The binder in this exercise covers a mostly helical surface of a cyanobacterial protein containing a co-chaperone DjlA N-terminal domain. On that surface, exposed hydrophobic side chains lie beside acidic and basic ones. The binder is a helical miniprotein of 68 residues. All structures and effects described here come from computation, and none from experiment.

Target sequence: MSGIIDTLKSLIKQHQNQVRNRKFVEAVMGSLALLALADGEISFAELIARDYFLDHVQELQIIEPNEAAELFRSYAQIIEADPQTGQDKVAEAVSHFCGDEVLGSLLLRICQAIAQSDTQYSHQEQAVIAKLAEILGLEI

Starting binder: MTRAERLVKDFLEYNPSSESQYDGLKEYKGEVLNEIGTLDEMIEILKEYKGENKEIAKRVLEILEELR

In silico complex, binder last:
């Protein structure tokens, strides 16, 4: 009897961890879309950098790279259609990681690396990263 | 979809509006593309491209061939 309950508790916890890990990929893809559109258009360099991180960041590899790219595309479409709605949706996704110093810091490091991969790091991109840090409760 | 197919789709779908985007691609170099193993496959996909964005595809192809 108690062994069955312990097994069920373990399966529930495993499922909750999978949901949280997927939410992290959503938060990162939304943040990257917001960052990429800070200057009004998504650059080739930012798309290359996104896919580099999908291949090299273990925390992003819990869903298929094509699915992550589709999440990015979904956020980008919303941001282009209605920037305020897009900003709110990204903020909501990122807010799940407020107080998570490990994953929150990882999100910010990815965003900073991509913002700095272009020939210049714009004031608009700096403002997006500062806002993301504020949502996460982190200093940059 | 392969990494190369995904990047080509995204490059063509997000139509850059300025010449600086193409200059940025030239300056970015193939280093990252070579590391993730996509440059040659992207070139082959672009050579066979038959969709609506042929002008963008031709420009990207020319740049990627110079990076190889």
């Amino acid at each position: 009897m108690s062994g069955i309950i312990d097994t069920l508790k373990s399966l529930i916890k495993q499922h909750q961890n999978q949901v949280r890990n997927r939410k992290f990929v959503e938060a990162v893809m939304g943040s990257l879309a917001l960052l990429a559109l800070a200057d009004g258009e998504i650059s080739f360099a930012e798309l290359i950098a996104r896919d580099y991180f999908l291949d090299h960041v273990q925390e992003l590899q819990i869903i298929e790279p094509n699915e992550a790219a589709e999440l990015f595309r979904s956020y980008a479409q919303i941001i282009e259609a209605d920037p305020q709605t897009g900003q709110d949706k990204v903020a909501e996704a990122v807010s799940h990681f407020c107080g998570d110093e490990v994953l929150g810091s990882l999100l910010l490091r990815i965003c900073q690396a991509i913002a700095q991969s272009d020939t210049q790091y714009s004031h608009q991109e700096q403002a997006v990263i500062a806002k993301l840090a504020e949502i996460l409760g982190l200093e940059i | 979809m392969t990494r190369a197919e995904r990047l080509v789709k995204d490059f063509l779908e997000y139509n850059p509006s300025s010449e600086s985007q193409y200059d940025g691609l030239k300056e970015y170099k193939g280093e990252v593309l070579n590391e993730i193993g996509t440059l040659d496959e992207m070139i082959e996909i672009l050579k066979e491209y038959k969709g609506e964005n042929k002008e963008i595809a031709k420009r990207v192809l020319e740049i990627l061939e110079e990076l190889r």

The binder's first helix runs past target Leu47, Asp51 and Arg73, its third helix lies against target Ile48 and Tyr52, and several of its segments meet around target Phe44. Each candidate is made from the current lead, initially the starting binder, and compared with it.

What does M1L/D10E/F11W do at the binder's N-terminus and first helix?

Result: Predicted affinity falls sharply, and the candidate has no reliable pose. In the current lead, binder Met1 touches target Asn66, Asp10 forms salt bridges with target Arg50 and Arg73, and Phe11 rests on target Phe44, Leu47 and Ile48. Larger side chains at 10 and 11 may crowd these partners, but the edits cannot be judged separately.

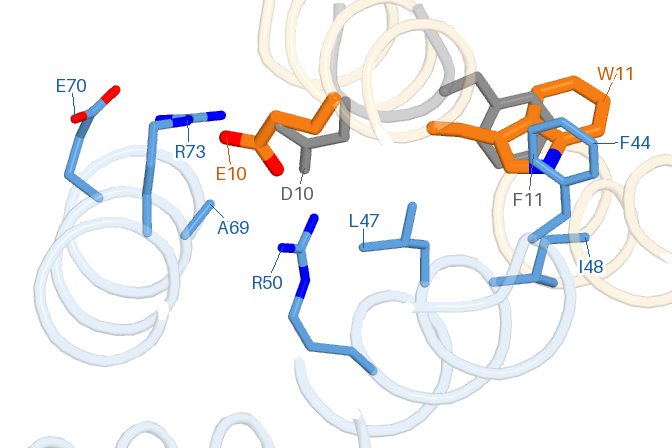
F11W and D10E are overlaid on the earlier pose near target Phe44, Leu47, Arg50 and Arg73, with old side chains gray, new ones orange and target residues blue. In every panel, a dashed line is a polar contact in that particular model; only those that persist from model to model count as bonds in the text.

How does L7Y/L25K/E35S fare, with edits in the first helix, a loop and the third helix?

Result: It is expected to be a much weaker binder, and its placement is uncertain. Binder Leu7 normally lies against target Leu47 and Asp51, and Leu25 against target Phe44, while Glu35 is peripheral. Added bulk at 7 or a charge beside the Phe44 ring could each be responsible.

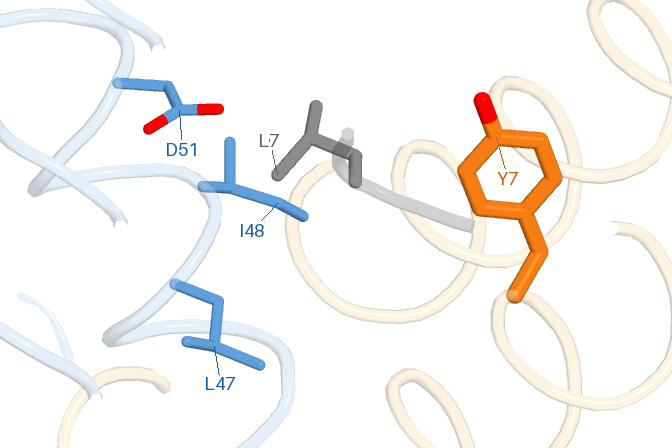
L7Y is overlaid on the earlier pose beside target Leu47, Ile48 and Asp51.

What happens with Y14W, late in the first helix?

Result: Predicted affinity drops steeply. Like the tyrosine, tryptophan touches target Ile42 and Phe72, but it trades Leu47 for Arg73 and Ala76. Binder Val60 also leaves target Phe44, and other packing is lost, suggesting that the larger ring unsettles the wider fit.

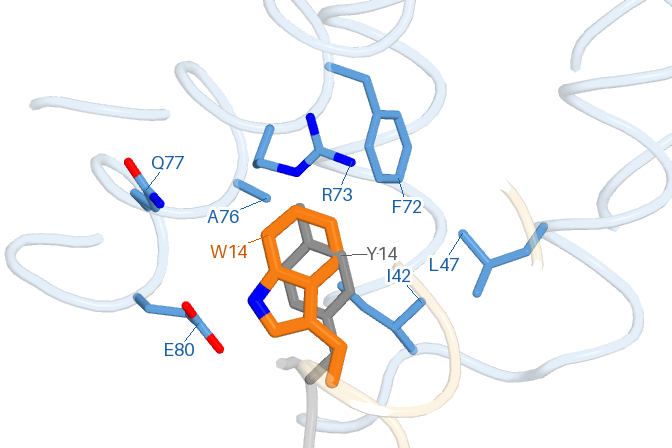
Y14W is shown among target Ile42, Leu47, Phe72, Arg73 and Ala76.

What is the effect of S17D/Q21F/E35D, spread over a loop and the second and third helices?

Result: A far weaker binder is predicted. Binder Ser17 and Gln21 both hydrogen-bond to target Glu41 in the current lead. The new Asp17 and Asp35 make no lasting contact, and Phe21 lies against target Phe44 instead. Replacing polar partners of Glu41 with a like charge and a nonpolar ring plausibly contributes.

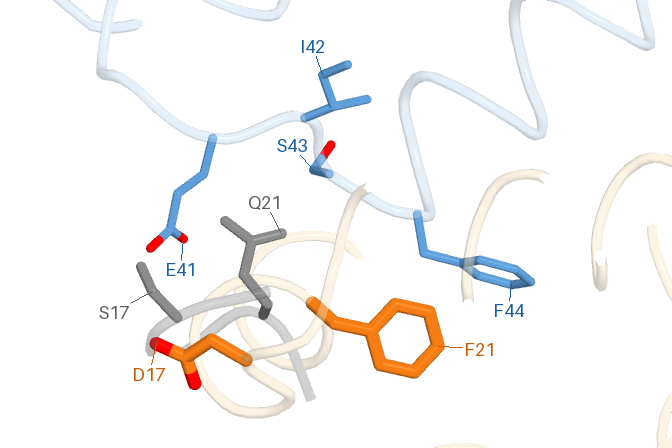
Q21F and S17D appear beside target Glu41, Ser43 and Phe44.

How does R3K, early in the first helix, compare?

Result: Predicted affinity falls. Lysine keeps the arginine's salt bridge to target Asp55, so the local contacts offer no explanation. Farther away, binder Tyr28 moves off target Ala45 and Ile48, which may matter.

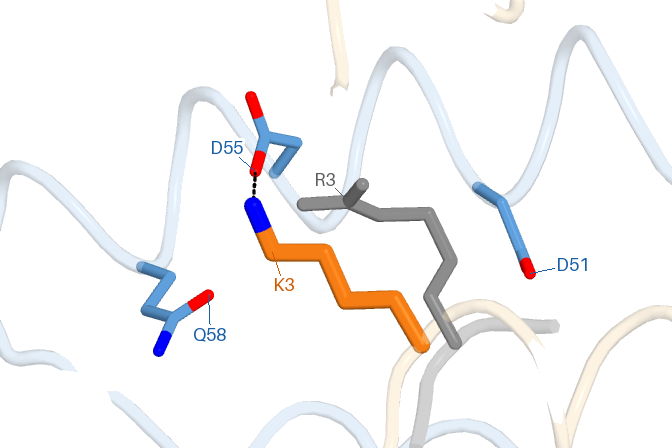
R3K is shown with target Asp51 and Asp55.

What does L25F do in the loop after the second helix?

Result: This candidate is expected to bind much more weakly. Phenylalanine keeps the contact with target Phe44 and adds Ile48, but binder Tyr14 loses target Leu47 and binder Tyr28 loses target Ala45. The ring may win its extra contact at the expense of the surrounding fit.

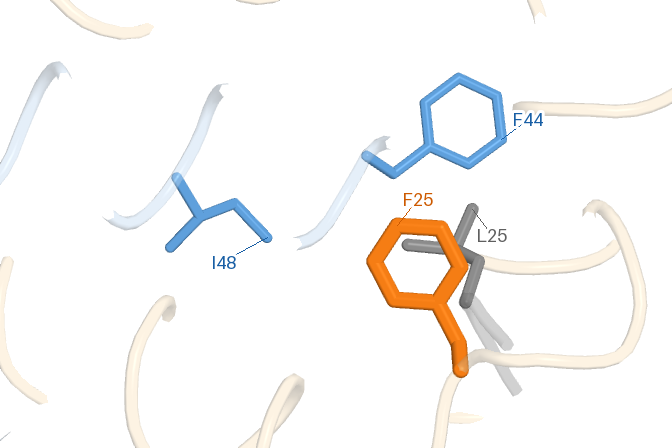
L25F is shown near target Phe44 and Ile48, with the old binder overlaid on the new pose.

How does the first helix take L7H?

Result: Predicted affinity falls a long way, and no dependable pose emerges. This edit isolates binder position 7, where leucine covers target Leu47 and Asp51. A rigid, polar ring probably substitutes poorly for that aliphatic surface.

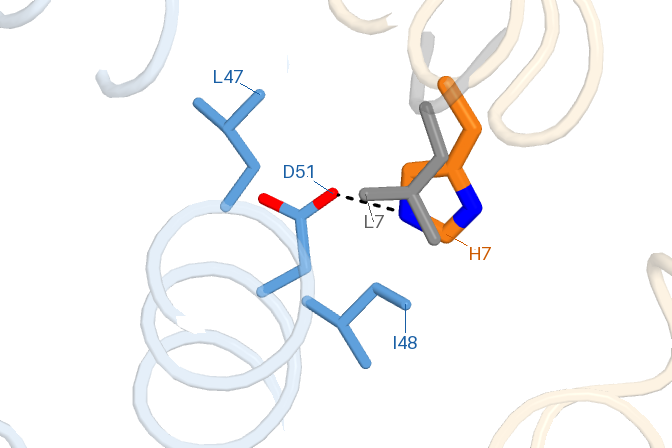
L7H appears next to target Leu47, Ile48 and Asp51.

What follows from R6T/Y28M/L33F, in the first and third helices?

Result: The candidate is expected to be a weaker binder. Binder Thr6 keeps a hydrogen bond to target Asn66 but loses the arginine's salt bridge to Asp51 and its packing on Pro65, Asn66 and Ala69. Binder Met28 and Phe33 retain their predecessors' contacts. Position 6 is thus the likeliest cause, though it is not tested alone.

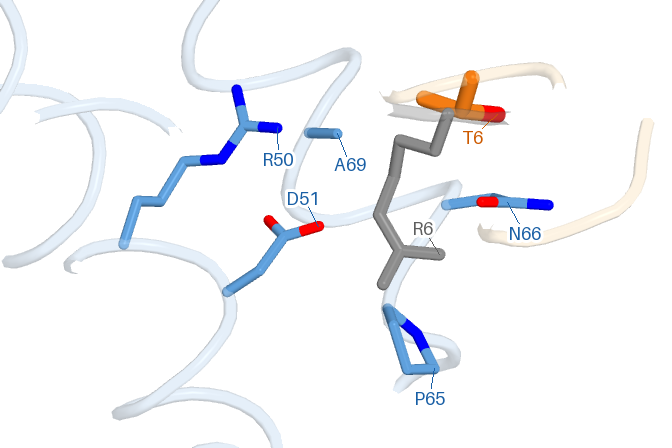
R6T is shown among target Asp51, Pro65, Asn66 and Ala69.

What does Y22L do in the second helix?

Result: There is a large fall in predicted affinity. Leucine still touches target Phe44, as tyrosine does, so the contacts do not account for it. The tyrosine's particular shape may matter, either against Phe44 or within the binder's fold.

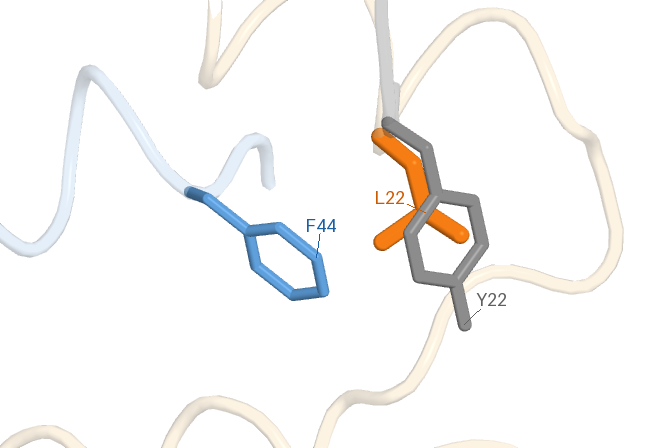
Y22L is shown against target Phe44.

How does R6E/D10R/L25A fare, with two charges reversed in the first helix and a loop residue shortened?

Result: It is expected to be a far weaker binder, with no trustworthy pose. In the current lead's arrangement, binder Glu6 would face target Asp51, and binder Arg10 would face target Arg50 and Arg73, turning attraction into repulsion. Binder Ala25 would also offer target Phe44 less surface. Any of these could contribute.

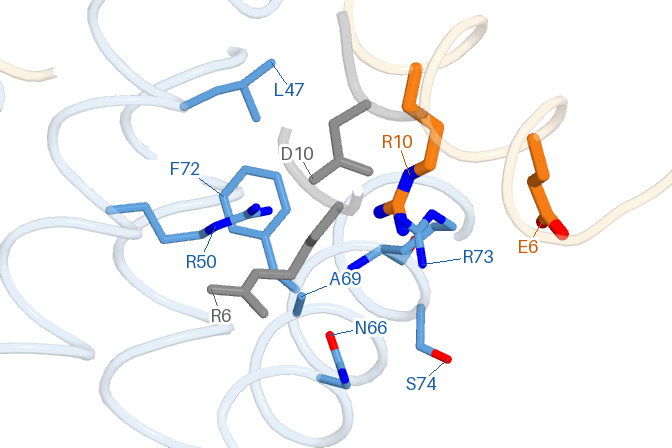
R6E and D10R are overlaid on the earlier pose near target Arg50, Asn66 and Arg73.

What about L7I/E27N/V60A, in the first, third and fifth helices?

Result: Predicted affinity goes down. Binder Ile7 keeps target Leu47 and Asp51 and adds Phe44 and Ile48, while position 27 stays marginal. However, binder Ala60 only grazes target Phe44, Phe11 loses target Ile48, and Lys9 loses its salt bridge to target Glu70. These losses may outweigh the gains.

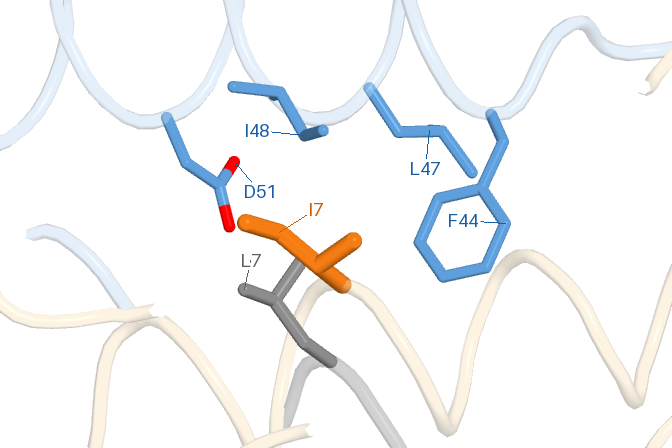
L7I appears with target Phe44, Leu47, Ile48 and Asp51.

Does Y22W, in the second helix, change the prediction?

Result: Yes, a much weaker binder is expected. Tryptophan still meets target Phe44, but binder Val60 loses that residue and binder Leu7 loses target Leu47. Since both leucine and tryptophan fare badly here, the position seems to need tyrosine's shape, beyond simple hydrophobicity.

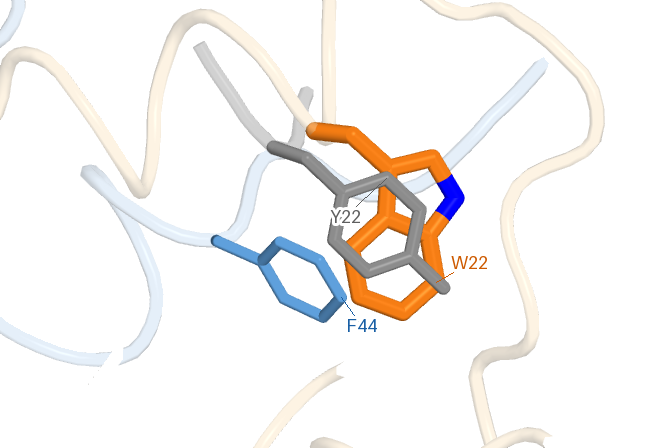
Y22W is shown against target Phe44.

What happens with R3A, early in the first helix?

Result: Predicted affinity rises, and this candidate becomes the current lead. Alanine gives up the salt bridge to target Asp55 and only brushes Asp51. Binder Pro16 now reaches target Ser43, and binder Ile36 reaches Asp55. The bridge, which lysine also makes, appears dispensable, and a short side chain may let the binder settle better.

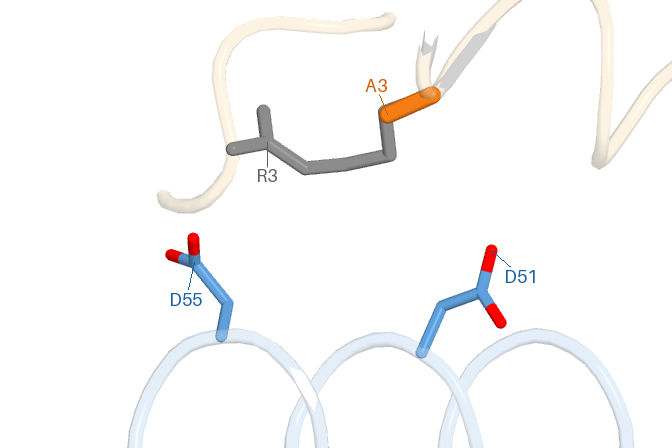
R3A is shown with target Asp51 and Asp55.

How does K9G/E13H/Y14R affect the first helix?

Result: Predicted affinity plunges, and the pose cannot be assigned with confidence. The edits remove binder Lys9's salt bridge to target Glu70, Glu13's bridge to target Arg73, and Tyr14's ring from target Ile42, Leu47 and Phe72. Glycine may also loosen the helix, so several causes are possible.

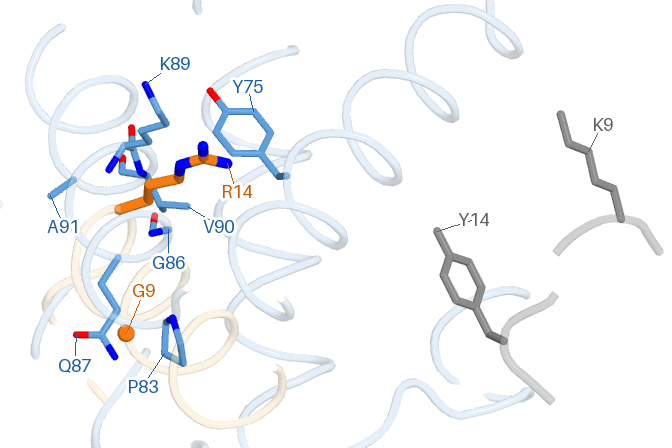
Y14R and K9G are overlaid on the earlier pose, with target Tyr75, Pro83, Gln87 and Val90 among the residues drawn.

What does E13R/S17R/K29D do across the first helix, the next loop and the third helix?

Result: It is expected to be a stronger binder and takes over as the current lead. Position 13 loses its salt bridge to target Arg73, position 17 its hydrogen bonds to target Glu41, and position 29 most of its contact with target Ala45 and Ile48. Meanwhile, binder Lys9 gains packing on target Arg73 and binder Tyr14 on target Ala76. Those gains also occur in candidates predicted to be weaker, so the contacts leave the rise unexplained, and no single edit can be credited.

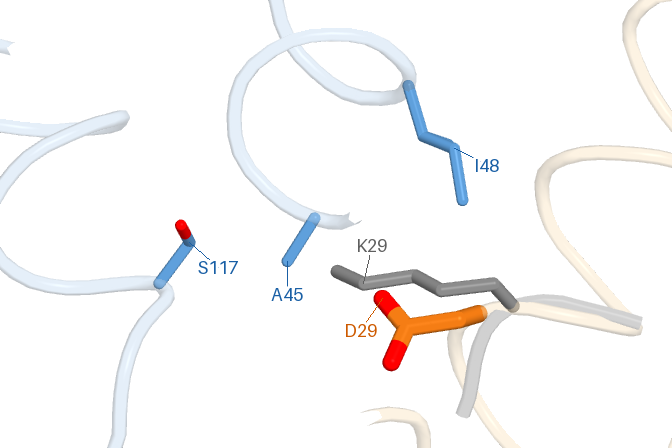
K29D appears near target Ala45, Ile48 and Ser117.

What is the effect of M1Q at the N-terminus?

Result: Predicted affinity is essentially unchanged, and the current lead keeps its methionine. Glutamine preserves both the packing and the backbone hydrogen bond with target Asn66. A backbone bond depends little on the side chain, which may explain the tolerance.

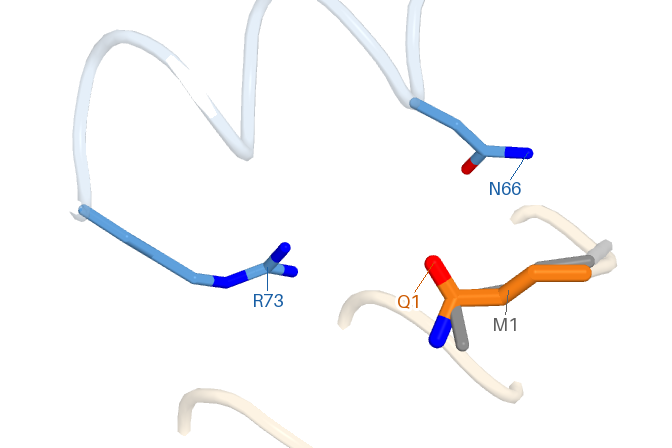
M1Q is shown with target Asn66 and Arg73.

How does M1N/L7Y/R13Y fare at the N-terminus and in the first helix?

Result: Predicted affinity falls heavily. Binder Asn1 keeps only the backbone bond to target Asn66, Tyr7 trades target Leu47 for Ile48, and Tyr13 gains a hydrogen bond to target Gln77. The fall agrees with the other candidates bearing a ring at 7, although the accompanying edits may share the blame.

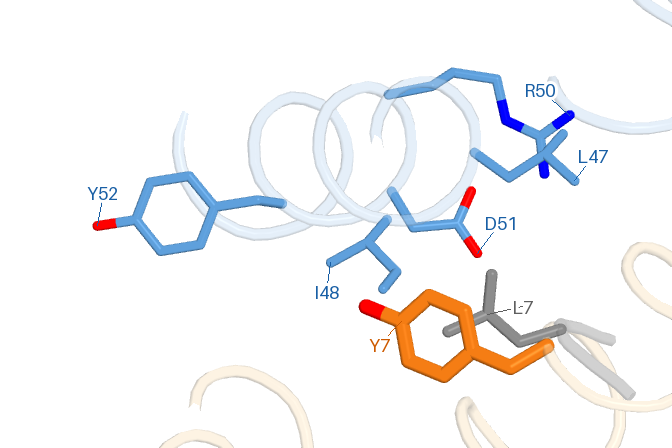
L7Y is shown among target Leu47, Ile48, Asp51 and Tyr52.

What comes of K9R/L33P/E35N, in the first and third helices?

Result: A much weaker binder is predicted. Binder Arg9 keeps the salt bridge to target Glu70, but Pro33 loses the leucine's contact with target Ile48, and Asn35 has no steady partner. The pose shifts, taking binder Phe11 off Ile48 and Pro16 off target Phe44. Proline, which disrupts helices, is the likeliest cause.

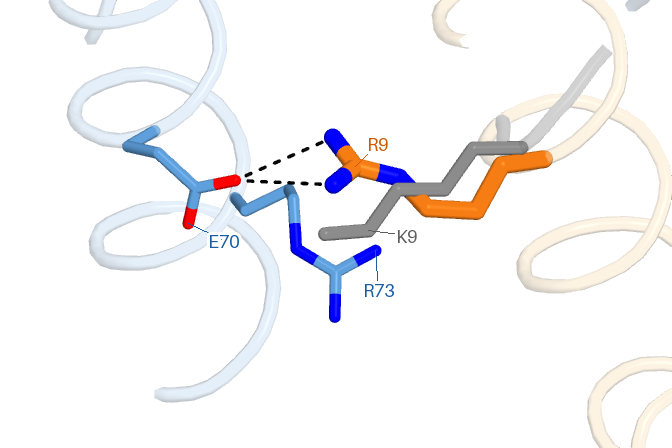
K9R appears beside target Glu70 and Arg73.

What does D10Y/F11L/V32I do in the first and third helices?

Result: Predicted affinity declines sharply, with no convincing pose. Binder position 10 loses the charge that pairs with target Arg50 and Arg73, and position 11 loses the ring that spans target Phe44, Leu47 and Ile48. Position 32, normally against target Ile48 and Tyr52, grows slightly. The separate effects are unresolved.

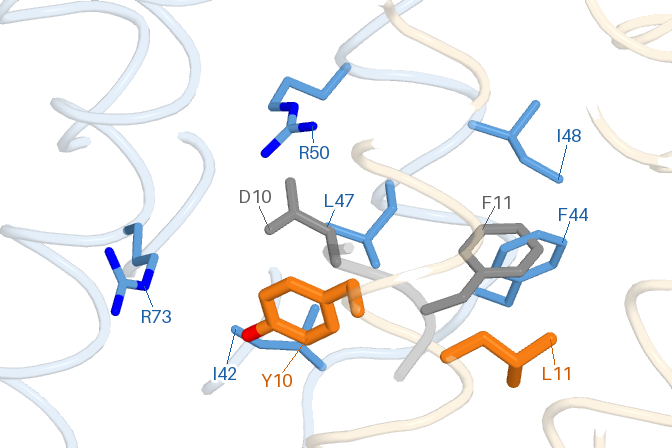
D10Y and F11L are shown with target Phe44, Leu47, Ile48, Arg50 and Arg73.

The best design overall carries R3A/E13R/S17R/K29D. It has a confidently modelled interface and is expected to be a much stronger binder than the start.

Its sequence is: MTAAERLVKDFLRYNPRSESQYDGLKEYDGEVLNEIGTLDEMIEILKEYKGENKEIAKRVLEILEELR

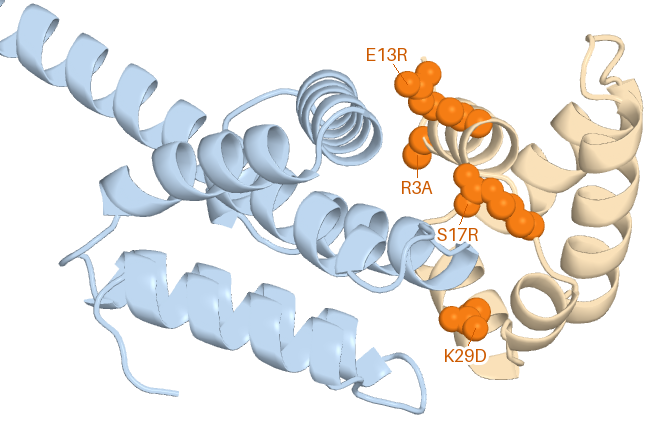
The whole final complex is shown with the target pale blue, the binder pale orange and the side chains that differ from the start as orange spheres.

The predictions favor a closely fitted hydrophobic cover over target Phe44, Leu47 and Ile48. Single edits support keeping binder Leu7, Tyr14, Tyr22 and Leu25: aliphatic side chains at 7 and 25, and tyrosines at 14 and 22. Binder Phe11, Val32, Leu33 and Val60 complete the cover, though they are changed only in combinations.

Around that core, the predictions favor binder Arg6 near target Asp51, Lys9 near target Glu70, and Asp10 by target Arg50 and Arg73, again on evidence from combined edits. Alanine does better at binder position 3 than a long basic residue, position 1 accepts glutamine, and Arg13, Arg17 and Asp29 are favored as a set. The changes to avoid are larger rings in the core, reversed charges at 6 and 10, and proline in the third helix. On this surface, an extra contact or salt bridge does not by itself raise predicted affinity.